The starting design is a 120-residue nanobody that sits against a helical stretch of its target, a histidine phosphatase family protein from Actinomycetes.

Target sequence: MRAERRIHLLRHAMPVPDPTSSPSDWPLSSSGRFAAAAQRDRVPDVDRVLSSQEIKAVETARLATGREPHCDPRFGEVIRPGEPYDDDVRARRRAWVQSLPDTRHHGWETLEEAARRFGDAVQEHPDEDLLIATHGMVMTAWLAGIGALRQGRSAADYWDALPFPSLVTIRISADPRIIPSLTPTLPRSLER

Starting binder sequence: QVQLQESGGGLVQAGGSLRLSCAASGRTSSIFAVAWFRQTPGKEREFVAAIFLSTGLTLYADSVKGRLTISRGNAKNTVSLQMNVLKPDDTAVYYCAAVPRGRTASNLYWGQGTQVTVSS

Folding the sequences together gives this model.
């Protein structure tokens, strides 16, 4: 029995956008494949490698770990029916990240709904250290929902700063009174 | 502290070949991967190819696949980029980059660049 477990969230690397196909089918760009593979030296030993079903997440997990991930659709990006594809896409997604947990934004999945399905998938692997290849909005919703984003930084500012790819570590105590903690990422503005 | 020096650039006619070399010095045992990027004036650097030294994994940009080959060089601490069937669109400054262990791809050591010019 561990006093603490670690969950490593890996945001997928940069895909090749294709307006003629679903974003879930977009493969990684060549620079995205390089960036994913470059994570290999940073990825800790984990009991299990998991991924969403989206091709860009699966490919990122394979390159970053050298392992075949087990896919679970509950790690997929936030469901956004009817999302417009225009110059305001990023602003609308930011507004969603800042919304109240049970408020439905433009008919999209709520923060609470996304965080719940993600957490349910995590709970199927108790007492294990995990690496989970996933997406920016859903991982931010889950981190906010478990209290890991408290103090100093709004969920929207956290989401805005996530690179493609990024690797973050959540430490979860066996004592439920201790809130999960996020291991600091390298600040992008301090890279030299 | 890693220093990188590119060589092998120059002027070549379309359809020709060049071999670029990247020589690393300093704390070379800390290098996890070596990559080539290229840049034309007014554009951002573009990924070309990479080799991951412990696994031998190679990756290529789609635009150069089948024409360029990245490999370890014959000399110690070198990486080569064999460039075949060169096109005018391949004209650029080519930069070697090294990924140190424990760092991300955004945290690279860079060489000074070598000019490749492909005339039609």
């Amino acid at each position: 029995m561990r006093a603490e477990r670690r969950i490593h969230l890996l945001r997928h690397a940069m895909p090749v956008p294709d307006p003629t196909s679903s974003p879930s089918d977009w493969p990684l760009s060549s620079s995205g494949r390089f960036a994913a593979a470059a994570q290999r030296d940073r990825v800790p030993d984990v009991d299990r490698v998991l991924s969403s079903q989206e091709i860009k997440a699966v490919e990122t997990a394979r390159l970053a770990t050298g392992r075949e991930p087990h896919c679970d659709p509950r790690f997929g990006e936030v469901i956004r029916p009817g999302e417009p594809y225009d110059d305001d896409v990023r602003a609308r997604r930011r507004a969603w990240v800042q919304s109240l947990p049970d408020t439905r934004h433009h008919g999209w999945e709520t923060l609470e709904e996304a965080a719940r399905r993600f957490g349910d998938a995590v709970q199927e692997h108790p007492d294990e250290d995990l690496l989970i290849a996933t997406h920016g909005m859903v991982m931010t919703a889950w981190l906010a929902g478990i209290g890991a984003l408290r103090q100093g930084r709004s969920a929207a500012d956290y989401w805005d700063a996530l690179p493609f790819p990024s690797l973050v570590t959540i430490r979860i105590s066996a004592d439920p009174r201790i809130i999960p903690s996020l291991t600091p990422t390298l600040p992008r503005s301090l890279e030299r | 502290q890693v220093q990188l020096q590119e060589s092998g650039g120059g002027l070549v006619q379309a359809g020709g070949s060049l071999r670029l070399s990247c020589a690393a010095s300093g704390r070379t045992s800390s290098i996890f991967a070596v990559a080539w990027f290229r840049q034309t004036p007014g554009k951002e650097r573009e990924f070309v190819a990479a080799i991951f030294l412990s696994t031998g994994l190679t990756l290529y940009a789609d635009s150069v696949k089948g024409r360029l080959t990245i490999s370890r060089g014959n000399a110690k601490n070198t990486v080569s980029l064999q460039m075949n069937v060169l096109k005018p669109d391949d004209t650029a400054v080519y930069y070697c980059a090294a990924v140190p262990r424990g760092r991300t791809a955004s945290n690279l050591y860079w060489g000074q660049g070598t000019q490749v010019t492909v005339s039609s």

Residues are numbered sequentially along each chain, not by an antibody scheme. Every structure here is computed, and every effect on binding is a judgement of the predicted interface, not a measurement.

The interface centres on target Phe34, which is surrounded by binder Ala35 from CDR1, Phe37 and Phe47 from the framework, Ala50, Phe52 and Leu59 from CDR2, and Val99 and Ala105 from CDR3. Polar contacts flank this hydrophobic core. On one side, target Arg33 forms a salt bridge with binder Asp62 and a backbone hydrogen bond with binder Tyr60. On the other, target Asp41 meets binder Phe32, Arg101 and Gly102. Each variant is built from and compared with the best design so far, called the reference.

The mutation p.Leu57Asp, applied to this binder, yields a looser predicted complex. In CDR2, Leu57 only grazes target Ala37, whereas the aspartate forms a salt bridge with target Arg40. However, binder Phe32 loses its packing against that arginine, and binder Phe52 comes away from target Ala38. The new charge pair apparently does not repay the lost packing.

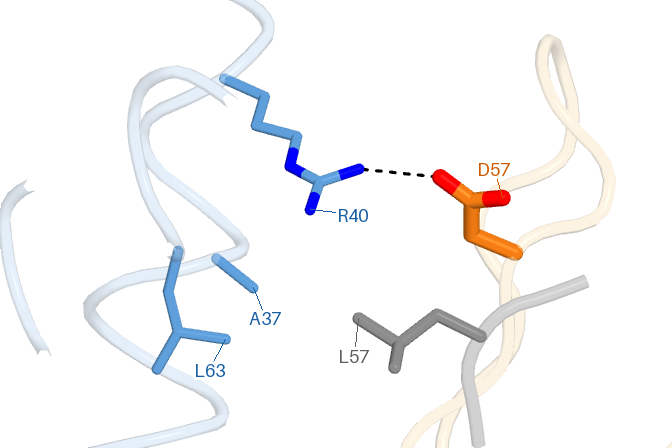
Binder p.Leu57Asp is shown with the old side chain in gray, the new one in orange, and target Ala37, Arg40 and Leu63 in blue. Dashes in these pictures mark polar contacts in a single prediction; the discussion ignores those that don't recur across predictions.

The binder is changed by p.Leu59Gln, and what follows for predicted binding is severe impairment. Leu59 lies against target Arg33 and Phe34, and with glutamine the binder cannot be placed reliably. A polar amide is probably a poor substitute for a hydrocarbon beside the aromatic ring.

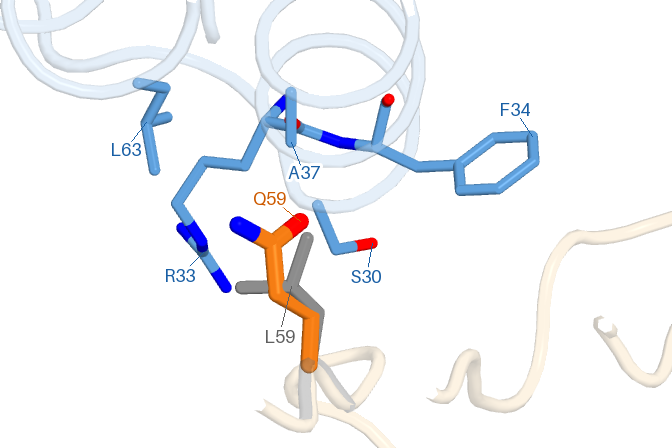
The p.Leu59Gln variant is laid onto the reference pose, near target Arg33, Phe34 and Ala37.

The p.Gly102Leu variant is predicted to engage the target less strongly than the reference does. The backbone hydrogen bond to target Asp41 survives, and the leucine adds packing against target Arg42. But the binder shifts, bringing its Leu108 onto target Leu190 and taking its Ala105 off target Ala35. Making room for a side chain in this part of CDR3 seems to disturb the wider fit.

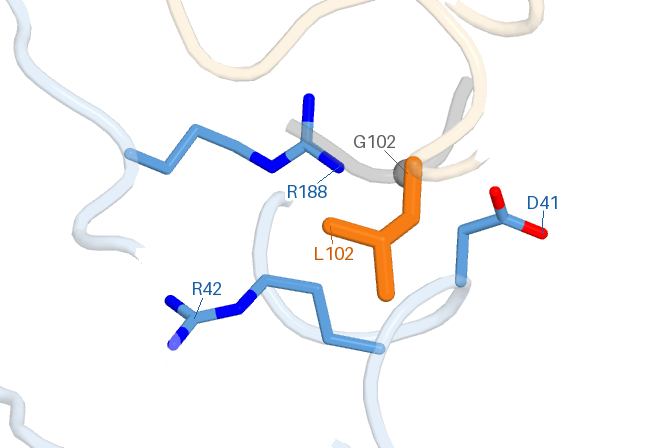
Binder p.Gly102Leu is shown with target Asp41, Arg42 and Arg188.

Applying p.Arg101His yields a binder expected to hold the target more loosely. Like the arginine, the histidine rests against target Asp41, and it adds a hydrogen bond to it. Elsewhere, binder Leu59 loses its packing with target Phe34, as does binder Ala105 with target Ala35. Those losses may outweigh the new bond, and a mostly neutral histidine offers the aspartate less charge attraction.

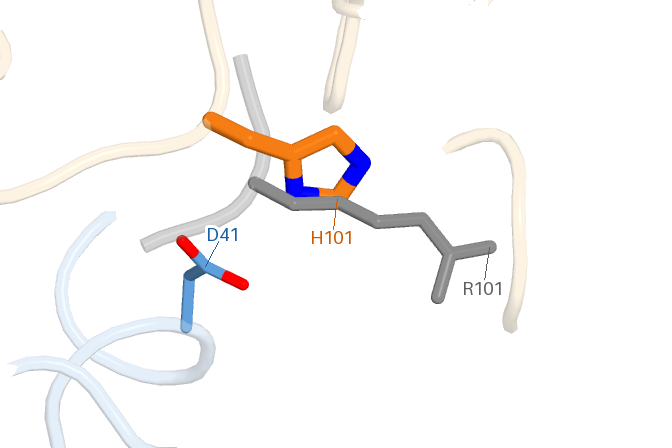
Binder p.Arg101His is shown beside target Asp41.

With p.Leu59Asp, the computed result is a large impairment of binding. No dependable pose replaces the one in which leucine covers target Arg33 and Phe34. A carboxylate might look like a good partner for the arginine, but this result and the glutamine result both suggest that the position needs nonpolar surface.

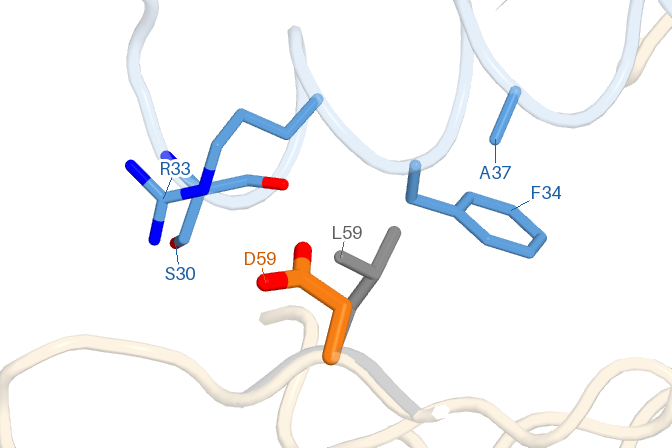
The p.Leu59Asp variant is laid onto the reference pose, with target Ser30, Arg33, Phe34 and Ala37.

The variant combining p.Phe52Leu and p.Asn107Ala is predicted to engage the target far less strongly than the reference. Binder Phe52 spans target Phe34, Ala37 and Ala38, while Asn107 in CDR3 has no lasting partner on the target. The variant's placement is uncertain. Loss of the broad aromatic face is the likelier cause, though the two mutations are not tested apart.

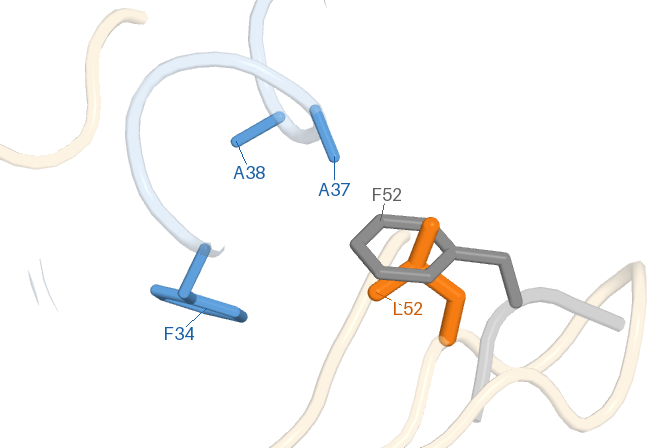
Binder p.Phe52Leu is shown with target Phe34, Ala37 and Ala38.

The mutation p.Gly102Val yields a much looser binder in the prediction. Glycine makes its backbone hydrogen bond to target Asp41, but the valine variant has no trustworthy pose from which to read contacts. Since leucine also does poorly, the loop may depend on glycine's small size or flexibility, and valine, branching close to the backbone, may be especially awkward.

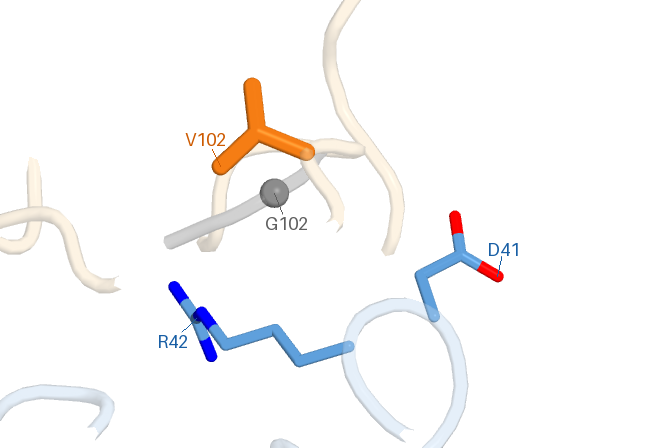
Binder p.Gly102Val is shown with target Asp41 and Arg42.

The binder is changed by p.Phe52Glu, and modelled binding falls sharply. The ring that covers target Phe34, Ala37 and Ala38 is gone, and no clear binding arrangement emerges. Burying a carboxylate against these nonpolar residues would strip it of water with little in return, which plausibly explains the result.

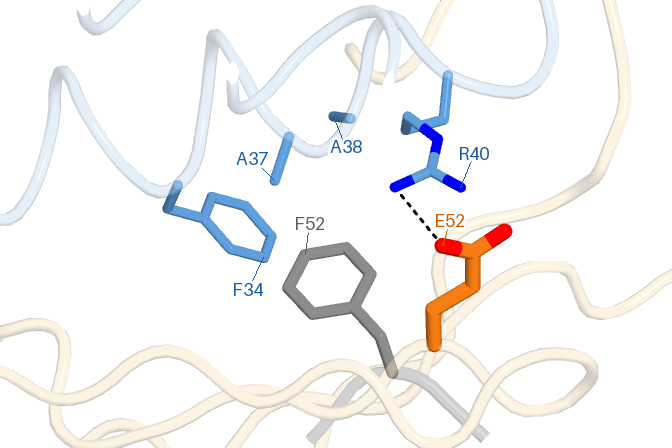
Binder p.Phe52Glu is shown with target Phe34, Ala37, Ala38 and Arg40.

The p.Val99Phe variant is expected to engage the target much more weakly than the reference. Val99 forms part of the pocket around target Phe34, and with phenylalanine the complex is no longer well defined. The site stays hydrophobic, so the likely problem is the size or rigid shape of the ring.

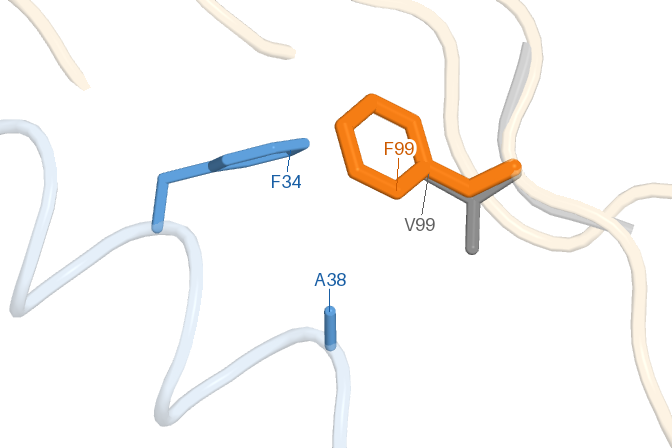
The p.Val99Phe variant is laid onto the reference pose, beside target Phe34 and Ala38.

Introducing p.Arg101Ala yields a far looser predicted complex. Where the arginine lies along target Asp41, alanine scarcely reaches it, and the binder moves. Alongside the milder loss with histidine, this suggests that both reach and positive charge are useful here.

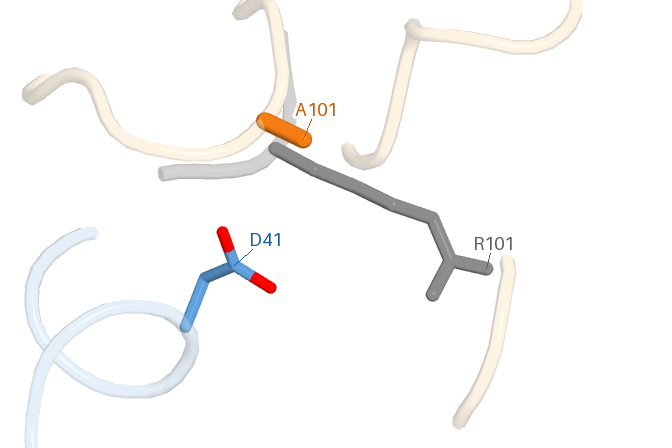
Binder p.Arg101Ala is shown beside target Asp41.

The binder is changed by p.Phe32Tyr together with p.Leu59Gly, and the predicted consequence is major impairment. In the reference, Phe32 contacts target Ala38, Arg40 and Asp41, and Leu59 contacts target Arg33 and Phe34. The variant cannot be positioned with confidence. Harm from removing the leucine would fit the other results at position 59, but the effect of the tyrosine hydroxyl remains unknown.

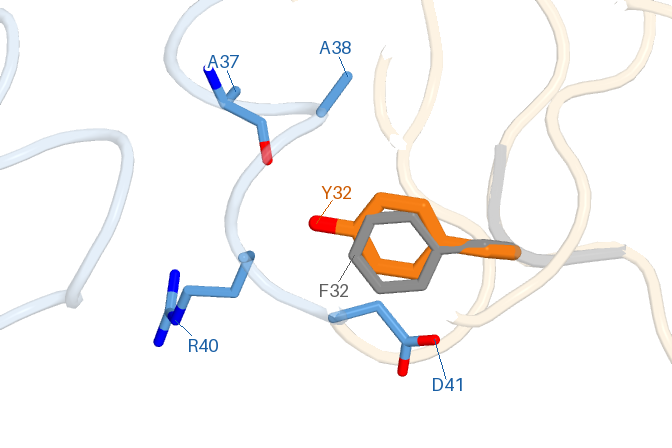
Binder p.Phe32Tyr is shown with the variant laid onto the reference pose, near target Ala37, Ala38, Arg40 and Asp41.

The p.Ala105Gly variant is predicted to engage the target more strongly, and it replaces the starting design as the reference. Alanine packs against target Phe34 and Ala35, whereas glycine only brushes target Arg42. The binder settles differently: its Arg101 loses packing with target Asp41, but its Val99 now meets target Arg188, its Pro100 makes a backbone hydrogen bond to that arginine, and its Leu108 reaches target Leu190. The gain probably comes from these contacts near the target's C terminus, which a more flexible CDR3 may permit.

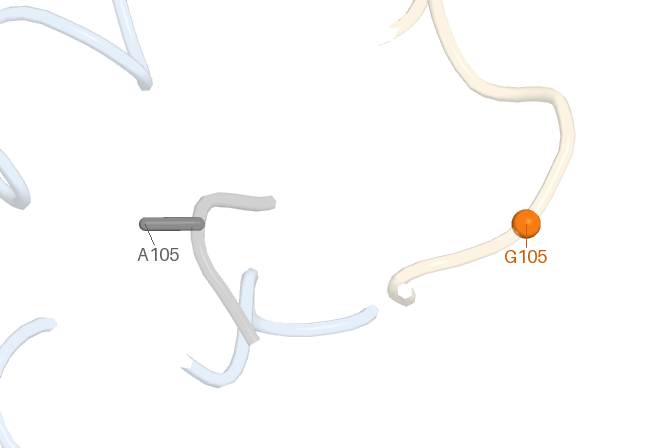
Binder p.Ala105Gly is shown with the previous binder laid onto the new pose.

Adding p.Thr55Asp yields a tighter predicted binder, which becomes the reference. Thr55 in CDR2 has no consistent contact with the target, while the aspartate forms a salt bridge with target Arg40. Binder Asp62 also gains a backbone hydrogen bond to target Ser30. Aspartate at binder position 57 reaches the same arginine, but position 55 appears to do so without sacrificing existing packing.

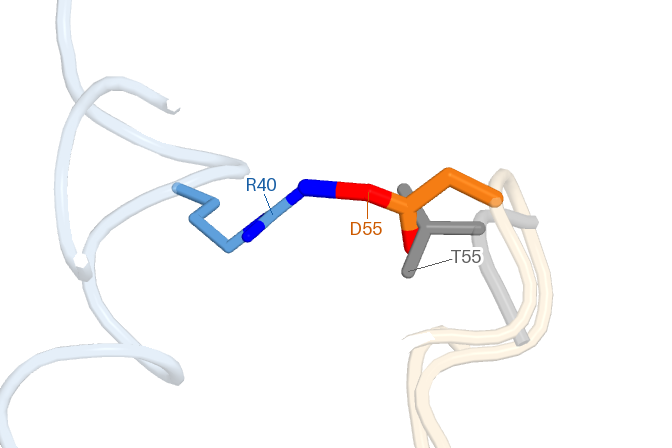
Binder p.Thr55Asp is shown beside target Arg40.

The binder is changed by p.Arg103Gln, with essentially no net effect on computed binding, so the mutation is not kept. Arg103 in CDR3 has no stable partner, and glutamine only skims target Arg42. Two contacts of the current reference disappear: the salt bridge from binder Arg101 to target Asp41, and the backbone hydrogen bond from binder Gly102 to target Arg188. The contacts do not explain why these losses cost so little.

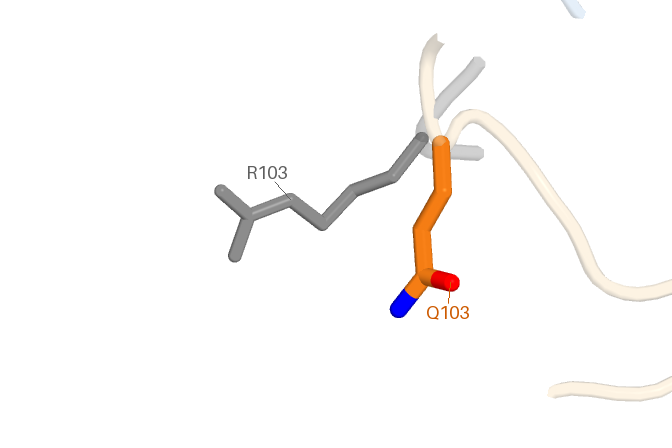
Binder p.Arg103Gln is shown, with no target residue near enough to draw.

The variant carrying p.Arg101Tyr and p.Thr104Pro is predicted to engage the target far less strongly than the reference. Tyrosine trades the salt bridge to target Asp41 for packing against that residue and target Ser189, while proline makes fuller contact with target Arg42 than threonine does. The binder shifts, separating its Val99 from target Arg188 and its framework Arg45 from the like-charged target Arg192. The lost charge at position 101, a loop stiffened by proline, or both could be responsible.

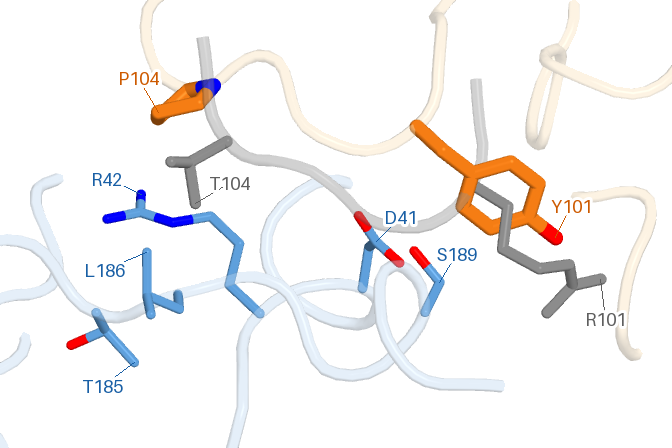
Binder p.Arg101Tyr and p.Thr104Pro are shown with target Asp41, Arg42, Thr185, Leu186 and Ser189.

Together, p.Val99Leu and p.Gly105Ser yield a tighter modelled complex, and both are kept. Position 99 exchanges its contacts with target Phe34 and Arg188 for packing against target Ala38. Position 105 goes from a glancing contact with target Leu186 to resting on target Phe34 and Ala35. As the binder moves, its Leu108 joins the cluster around target Phe34, its Pro100 loses the hydrogen bond to target Arg188, and its Arg45 leaves target Arg192. Fuller packing on the central helix, perhaps with less charge repulsion, may explain the gain, but neither mutation can be credited alone.

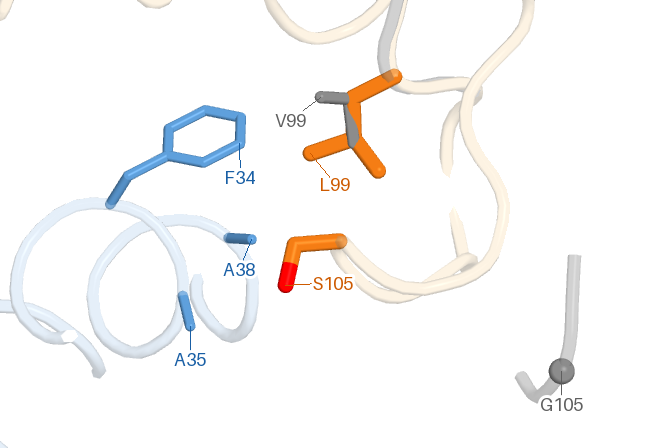
Binder p.Val99Leu and p.Gly105Ser are shown with target Phe34, Ala35 and Ala38, with the previous binder laid onto the new pose.

This variant is the best design overall, with a confidently modelled interface and much stronger predicted binding than the start. Its net changes are p.Thr55Asp, p.Val99Leu and p.Ala105Ser.

Final binder sequence: QVQLQESGGGLVQAGGSLRLSCAASGRTSSIFAVAWFRQTPGKEREFVAAIFLSDGLTLYADSVKGRLTISRGNAKNTVSLQMNVLKPDDTAVYYCAALPRGRTSSNLYWGQGTQVTVSS

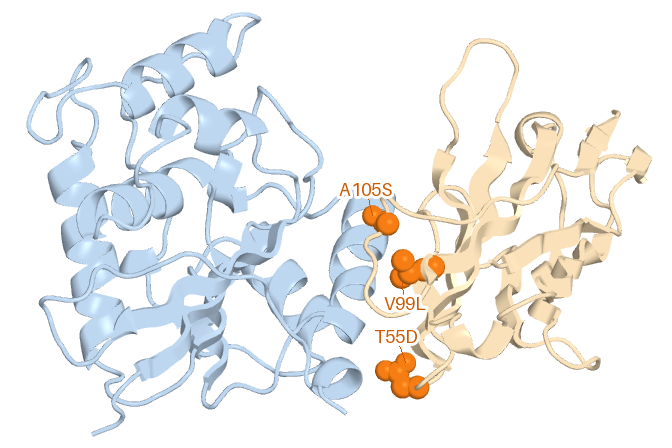
The final complex has the target in pale blue and the binder in pale orange, with side chains that differ from the start as orange spheres.

For this target, the predictions favor a hydrophobic enclosure around its Phe34, supplied by binder Ala35, Phe37, Phe47, Ala50, Phe52, Leu59 and Leu108. They prefer an aromatic ring at binder position 52, leucine at 59, and an aliphatic side chain at 99 paired with a small residue at 105, where leucine with serine is the best combination tried. Around that core they favor complementary charges: binder Asp62 for target Arg33, binder Asp55 for target Arg40, and binder Arg101 for target Asp41, with glycine kept at 102.

The predictions disfavor polar replacements at binder positions 52 and 59, phenylalanine at 99, bulky side chains at 102, and loss of the arginine at 101. They also argue against gaining a salt bridge or hydrogen bond at the expense of packing on the target helix, as happens with binder Asp57 and His101.